# An antibody Fv against alcohol dehydrogenase, swap by swap

The surface this antibody covers on alcohol dehydrogenase is made of short strands and several loops. It combines a hydrophobic patch, rich in leucines and aromatic rings, with a more polar stretch of histidines, aspartates and exposed backbone.

Target sequence: MLGRLCSKVACAREAVTTLTYDYGDQMAVVGPLGAGNDPHAHDLCAIHTGRLSVPKGWVVVRHETLRA

Starting Fv: VH: EVQLVQSGRGLVRPGGSLRLSCAASGFNFNITDLSWVRQGPGMGLEWVSTIMLILDLEYYVDSVKGRFTISRDNSKDTLFLHMTSLRAEDTAVYYCAKDSGEKGSDKGFDSWGQGTLVTVSS VL: DIVMTQSPSTLSASVGDRVTITCRASQSIYSYLAWYQQKPGKAPKLLMYKTSNRHTGVPSRFSGSGSGTEFTLTISSLQTDDFATYYCQKEDPKSSTFGPGTKVEIK

Modelled complex:
């Protein structure tokens, strides 16, 4: 079975979250895996979700269900 | 004034390697998605690769996956394309480009470099 | 994998003509489409983004419309500066695919 893969290059792990962002608002949002049809949404595995870092001054919003 | 100034032309043999550079000024490089686009002789535009601000996510057209690597150096405001295992069909003018930087890729590629001719021939 | 196509591939027109160029996507790209103009030996210039928004400095004779899988670029009254090749592009950082281009030539 082929699930959706992590968007980080050379990562072969299955994606578990979807990252969205807005450079103008300086905001990143990580939530449950989305529908997969948004060009501004990117899928991440658990490891790269945990490592997510953003530029200085950005807000990161993480949905609690992602930690289960 | 926004400027993207690219490295000079390259001539390589098939199987060879080359690194292109694109020096940026006049915008906030650190919050901008950056791309490479190529155009073969007499051909249309082909998107090659994009590197995003977020997580330095990298995306590639299928024909270059595993051979080309996009990267950036935020301390020098410079975008790179490292090309390996080059083939005759990679012969093209390579452009670097940026989007407007405020909303990611929703404002198109609003500034372009002058182009770098890469010739792959035996 | 979304294929972008354009029609016509070449178009002959006179100054003052209304010119319409079509771009089609093999699957819906919603409104995420840009248009570019390119003259020989030059880098492309952005004309339109997100279907219908003109980039700063682009003359009002250029307009874009469409959604989903079919999009048009219209030049309401062609000027001498408008003879060029026009490309559409899917605005998706994962695969920012261009159409094959439409060359607008003097009749």
């Amino acid at each position: 079975m082929l699930g959706r893969l992590c968007s980080k290059v050379a990562c072969a792990r299955e994606a578990v979250t979807t990252l969205t962002y807005d450079y103008g608002d300086q905001m990143a949002v990580v939530g449950p895996l989305g529908a997969g049809n948004d060009p501004h949404a990117h899928d991440l595995c658990a490891i790269h979700t945990g490592r997510l870092s953003v530029p200085k001054g950005w807000v990161v919003v993480r949905h609690e269900t992602l930690r289960a | 004034e926004v400027q993207l100034v690219q490295s000079g032309r390259g001539l390589v043999r098939p199987g060879g390697s080359l690194r292109l550079s694109c020096a940026a000024s006049g915008f906030n490089f650190n919050i901008t998605d950056l791309s490479w686009v190529r155009q073969g002789p007499g051909m249309g535009l082909e998107w090659v690769s994009t590197i995003m601000l977020i997580l330095d996510l990298e995306y590639y057209v299928d024909s270059v996956k595993g051979r080309f690597t996009i990267s950036r150096d935020n301390s020098k405001d410079t975008l790179f394309l490292h090309m390996t295992s080059l083939r005759a069909e990679d012969t093209a003018v390579y452009y670097c480009a940026k989007d407007s930087g405020e909303k990611g890729s929703d404002k198109g590629f609003d500034s372009w470099g002058q182009g770098t001719l890469v010739t792959v021939s035996s | 994998d979304i294929v972008m196509t354009q029609s016509p591939s070449t178009l002959s027109a006179s100054v003052g003509d209304r010119v319409t160029i079509t771009c089609r996507a093999s699957q819906s790209i919603y409104s995420y489409l840009a248009w570019y103009q390119q003259k020989p030996g030059k880098a492309p210039k952005l004309l339109m983004y997100k279907t219908s928004n003109r980039h700063t400095g682009v003359p009002s004779r250029f307009s874009g419309s469409g959604s989903g899988t079919e999009f048009t670029l219209t030049i309401s009254s062609l000027q001498t500066d408008d003879f060029a090749t026009y490309y559409c592009q899917k605005e998706d950082p994962k695969s920012s695919t261009f159409g094959p281009g439409t060359k607008v030539e003097i009749k």

Numbering runs sequentially along each chain; antibody residues carry VH or VL, and all others belong to the target. Every structure and binding effect described here comes from calculation, and none has been measured.

At the outset, VH CDR-H2 lies across Leu19, Tyr21, Leu44, Leu52, Pro55 and Trp58, reaching His42 and the Ser7–Val9 loop. CDR-H3 meets Asp22 and Gly24, while VL covers Asn37 through His42. Each design is compared with the working design, the best one so far.

## 1. VH L57Q

VH L57Q is predicted to diminish binding. In CDR-H2, VH Leu57 rests against Ser7, Lys8 and His42. Glutamine keeps Lys8 and reaches Val9 but leaves the other two, and nearby VH Leu53 loses its backbone hydrogen bond to Tyr23. A polar amide seems a poor substitute for leucine here.

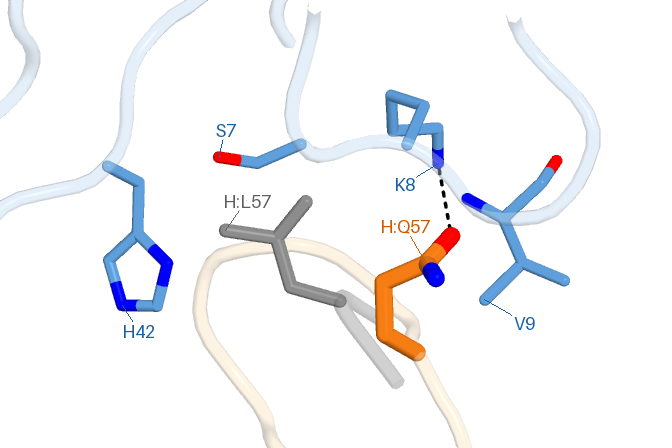
VH L57Q beside Ser7, Lys8, Val9 and His42, with the old side chain gray, the new one orange and target residues blue. Throughout, dashed lines are the polar contacts of just the one model drawn; some don't hold up in repeat predictions, and the text doesn't count them.

## 2. VL K94Y

With VL K94Y, predicted affinity falls sharply. VL Lys94, in CDR-L3, lies along His42 and hydrogen-bonds to the backbone of Asp38, Pro39 and Ala41. The tyrosine model yields no reliable placement, so its contacts cannot be read. Plausibly, a rigid ring cannot replace an ammonium group that donates to several carbonyls at once.

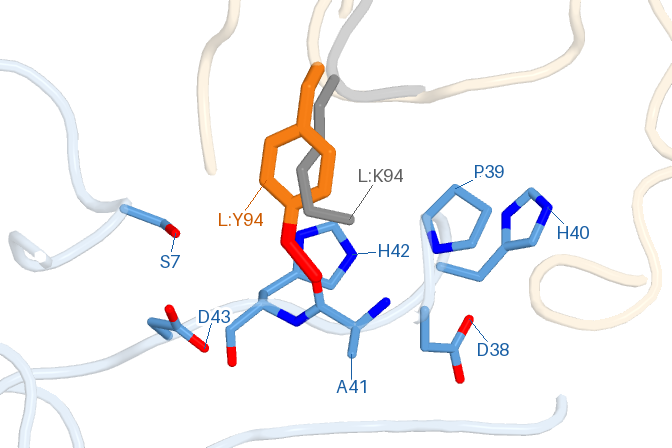
VL K94Y with Ser7 and the target stretch from Asp38 to Asp43.

## 3. VL K94Q

The calculation disfavors VL K94Q. Glutamine stays against His42, adds a hydrogen bond to it and keeps the bond to the Ala41 backbone, but gives up Asp38 and Pro39. Taken with the tyrosine result, this suggests that the loop prefers lysine's reach and charged tip.

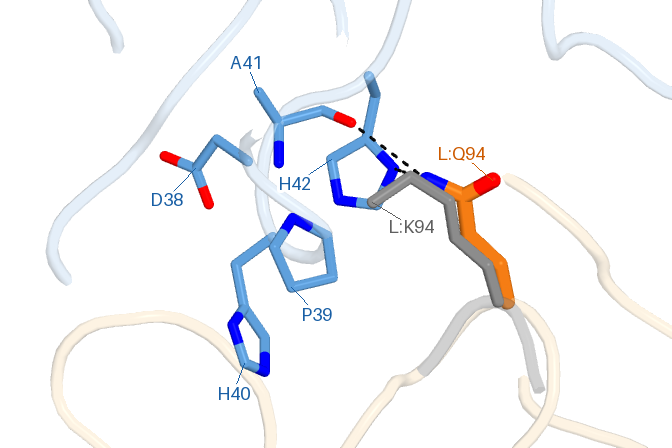
VL K94Q with Asp38, Pro39, His40, Ala41 and His42.

## 4. VH Y59S

Predicted affinity drops with VH Y59S. The CDR-H2 tyrosine both leans on His42 and hydrogen-bonds to it, whereas serine makes no lasting contact. VL Lys94 also loses its bond to Asp38. A hydroxyl is apparently of little use without the ring that carries it to the target.

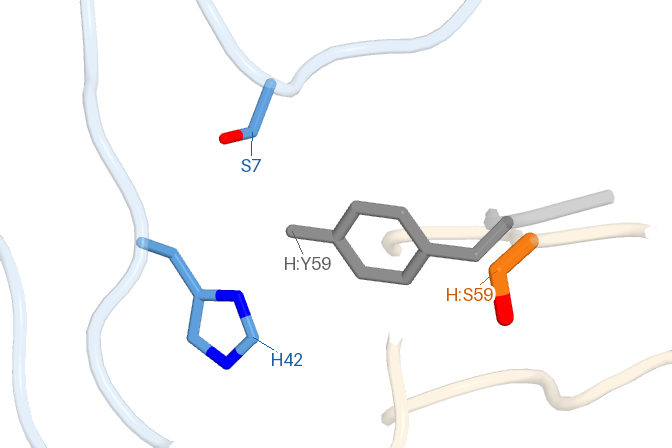
VH Y59S near Ser7 and His42.

## 5. VH D33T and VH L55V

Together, VH D33T and L55V are predicted to boost binding. VH Asp33, in CDR-H1, contacts and hydrogen-bonds to Tyr23, which threonine only grazes. In CDR-H2, valine keeps Leu52 and picks up Leu19, giving up leucine's contact with Leu44 and its backbone bond to Lys8.

VH Ile31 also takes over from VH Leu53, contacting Tyr23 and Pro55 and making a backbone hydrogen bond to Tyr23. That rearrangement may underlie the gain, though neither swap can be credited alone. Both enter the working design.

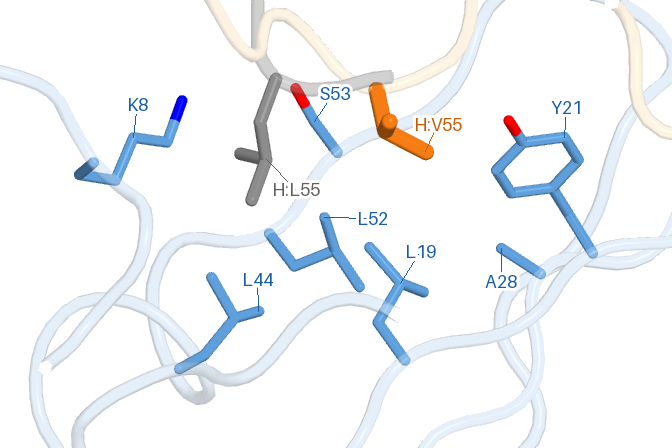
VH L55V among target residues including Lys8, Leu19, Leu44 and Leu52.

## 6. VH E102I and VH K103R

The CDR-H3 pair VH E102I and K103R is disfavored by the calculation. Isoleucine removes a negative charge close to Asp22 and keeps the main-chain bond with Tyr23, but loses the bond to Gly24. Arginine retains lysine's contact with His40 and forms a salt bridge with Asp38, while the backbone bond to Tyr21 disappears. The lost hydrogen bonds may outweigh the better charge pairing, but the two swaps cannot be separated.

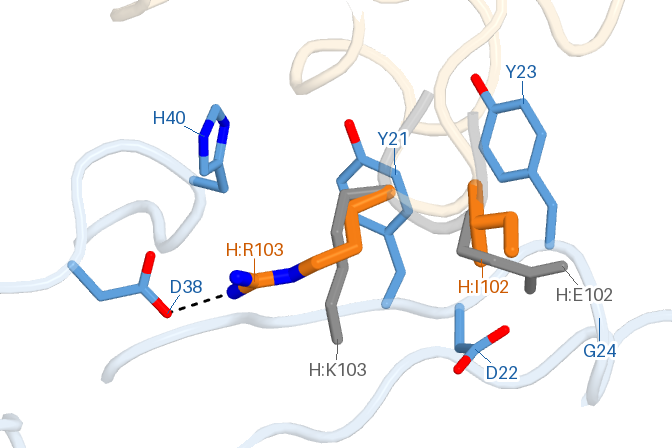
VH E102I and K103R with Tyr21, Asp22, Tyr23, Gly24, Asp38 and His40.

## 7. VH I54L

Predicted affinity rises with VH I54L. Both side chains touch Tyr21, Pro55 and Trp58, so the contacts do not explain the gain. Leucine branches farther from the backbone and may settle more comfortably among these rings. The working design takes up this CDR-H2 swap.

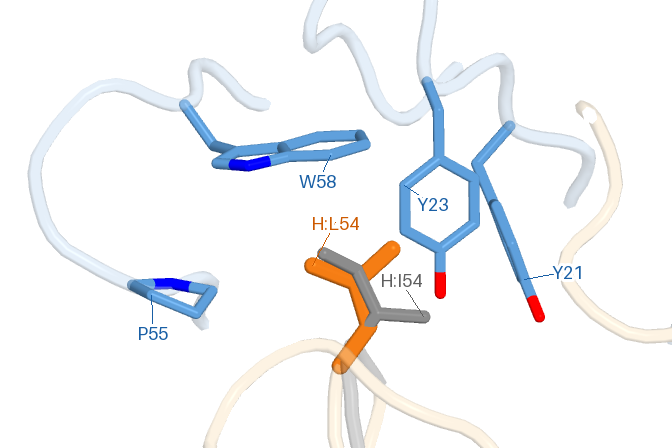
VH I54L among Tyr21, Tyr23, Pro55 and Trp58.

## 8. VH Y59G and VL D92E

Combining VH Y59G with VL D92E is predicted to diminish binding greatly. Glycine surrenders the tyrosine's contacts with Ser7 and His42, including the His42 hydrogen bond. In CDR-L3, glutamate fails to keep aspartate's contact with Pro39, and VL Lys94 loses its bond to that residue. The earlier serine result makes the missing ring a likely contributor, but its share is unknown.

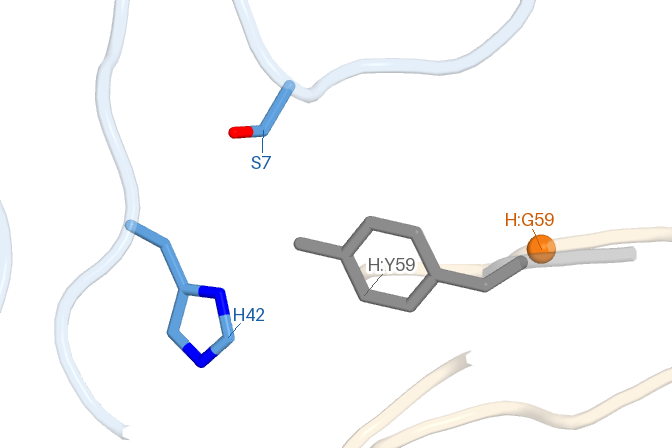
VH Y59G near Ser7 and His42.

## 9. VH D56T and VH K103Y

The calculation strongly disfavors VH D56T with K103Y. In CDR-H2, threonine preserves the backbone hydrogen bond to Lys8 but cannot form aspartate's salt bridge with it. In CDR-H3, tyrosine merely brushes Tyr23, and lysine's His40 contact and backbone bond to Tyr21 are gone. Either loss could account for the result.

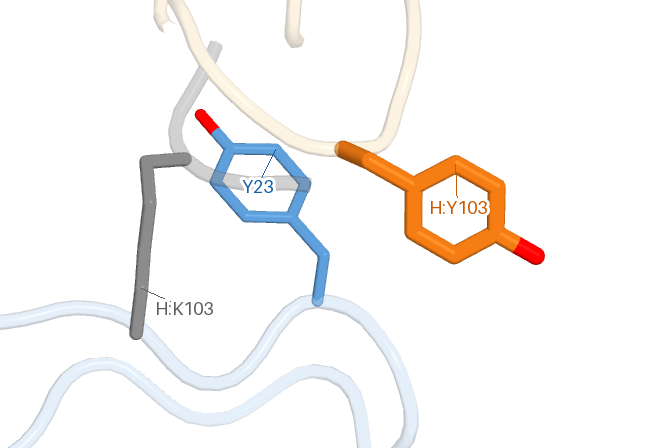
VH K103Y near Tyr23, with the old binder laid onto the new pose.

## 10. VH S100L

VH S100L leaves predicted affinity about the same. The CDR-H3 serine has no persistent partner, and leucine reaches Tyr23, but VH Ser105 loses a hydrogen bond to His40. The two effects may cancel. The working design keeps serine.

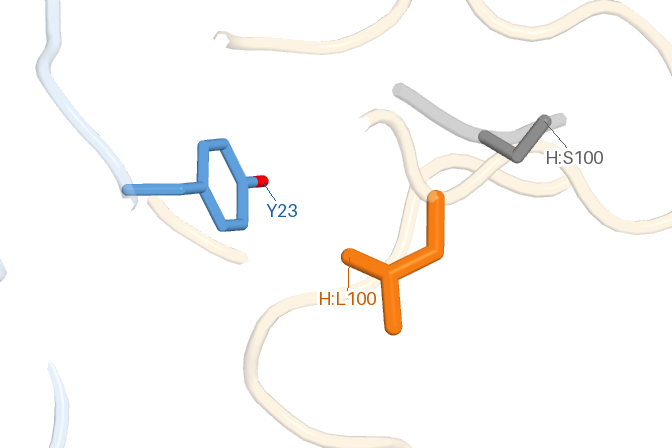
VH S100L beside Tyr23.

## 11. VL D92K

Predicted affinity falls steeply with VL D92K. Aspartate sits against Pro39, whereas lysine only skims Pro39 and His40. As in the design containing glutamate here, VL Lys94 loses its bond to the Pro39 backbone. Since this happens with longer side chains of either charge, aspartate's compact shape may help hold CDR-L3 in position.

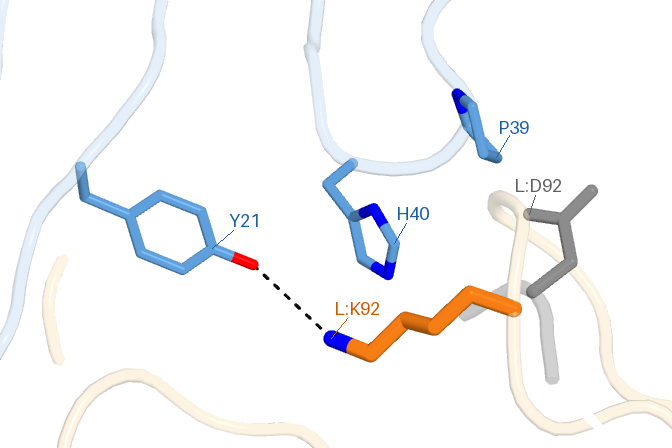
VL D92K with Tyr21, Pro39 and His40.

## 12. VH G101Q

VH G101Q makes little difference to the calculation. This CDR-H3 glycine is at the very edge of Tyr23, and glutamine finds no stable partner. VH Ser105 and VL Tyr32 let go of His40, while VL Pro93 gains Pro39. The position appears peripheral, and glycine stays.

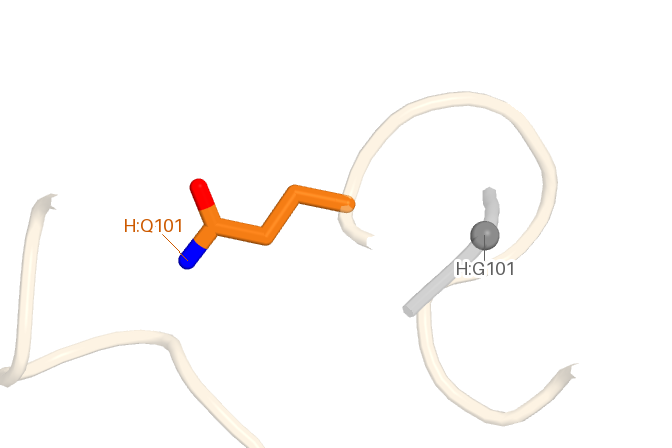
VH G101Q, with the old binder laid onto the new pose and no target residue close enough to draw.

## 13. VH L57D

VH L57D is predicted to diminish binding severely. Leucine lies against Ser7, Lys8 and His42, but the aspartate model is too uncertain to assign contacts. Along with the glutamine result, this suggests a site that favors a nonpolar side chain, even with the positive Lys8 nearby.

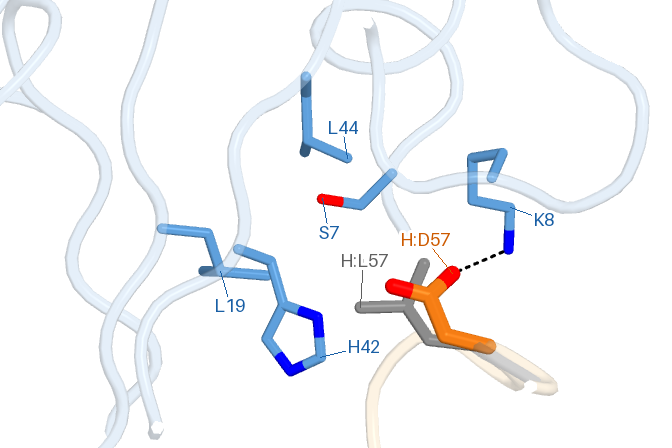
VH L57D with Ser7, Lys8, Leu19, His42 and Leu44.

## 14. VH M52I

The calculation favors VH M52I. Methionine in CDR-H2 touches Tyr21 and His42, and isoleucine only His42, so added contact is not the explanation. A stiffer, β-branched side chain may cost less to order on binding. The swap joins the working design.

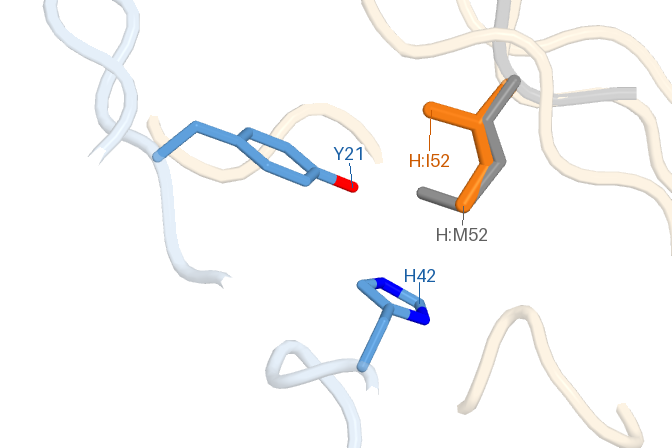
VH M52I beside Tyr21 and His42.

## 15. VL Y30R

Predicted affinity holds roughly level with VL Y30R. The CDR-L1 tyrosine rests on Asn37; arginine does too, and adds hydrogen bonds to its side chain and backbone. Such bonds may simply replace bonds to water. Tyrosine is retained.

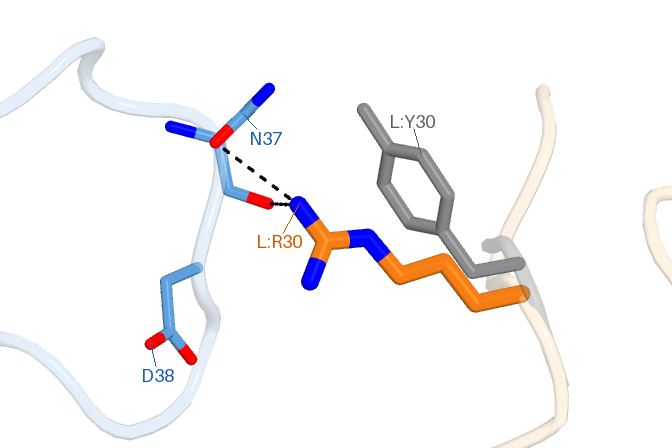
VL Y30R with Asn37 and Asp38.

## What this target wants from a binder

The best design is design 14, carrying VH D33T, M52I, I54L and L55V. Its interface is modelled with confidence, and its predicted binding is far better than the starting antibody's.

Final Fv: VH: EVQLVQSGRGLVRPGGSLRLSCAASGFNFNITTLSWVRQGPGMGLEWVSTIILLVDLEYYVDSVKGRFTISRDNSKDTLFLHMTSLRAEDTAVYYCAKDSGEKGSDKGFDSWGQGTLVTVSS VL: DIVMTQSPSTLSASVGDRVTITCRASQSIYSYLAWYQQKPGKAPKLLMYKTSNRHTGVPSRFSGSGSGTEFTLTISSLQTDDFATYYCQKEDPKSSTFGPGTKVEIK

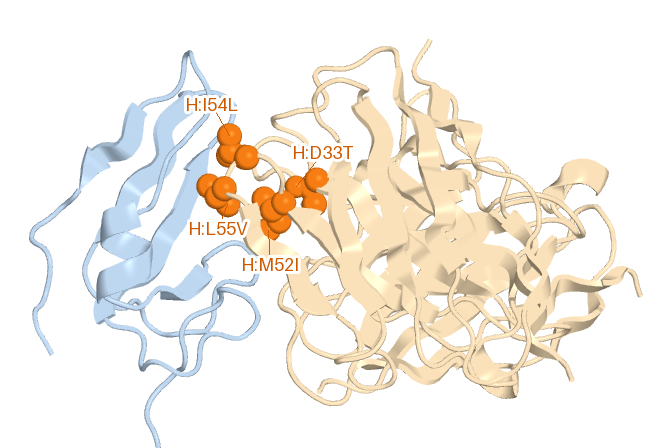
The final complex, with the target pale blue, the binder pale orange and side chains that differ from the start as orange spheres.

The predictions favor branched aliphatic side chains in CDR-H2: VH Ile52 at His42, VH Leu54 among Tyr21, Tyr23, Pro55 and Trp58, and VH Leu57 against Ser7, Lys8 and His42. VH Val55, at Leu19, Tyr21 and Leu52, is favored jointly with VH Thr33, in a pose where VH Ile31 covers Tyr23 and Pro55.

Around His42, they favor the ring and hydroxyl of VH Tyr59, the long cationic VL Lys94 bonded to the backbone of Asp38, Pro39 and Ala41, and the short VL Asp92 at Pro39. Keeping VH Asp56 opposite Lys8, along with VH Glu102 and VH Lys103, is also preferred, though that evidence comes only from paired swaps.

The calculations argue against polar residues at VH 57, small ones at VH 59, longer charged ones at VL 92 and the loss of lysine at VL 94. VH 100, VH 101 and VL 30 tolerate the swaps tried, but extra contacts bring no predicted gain there.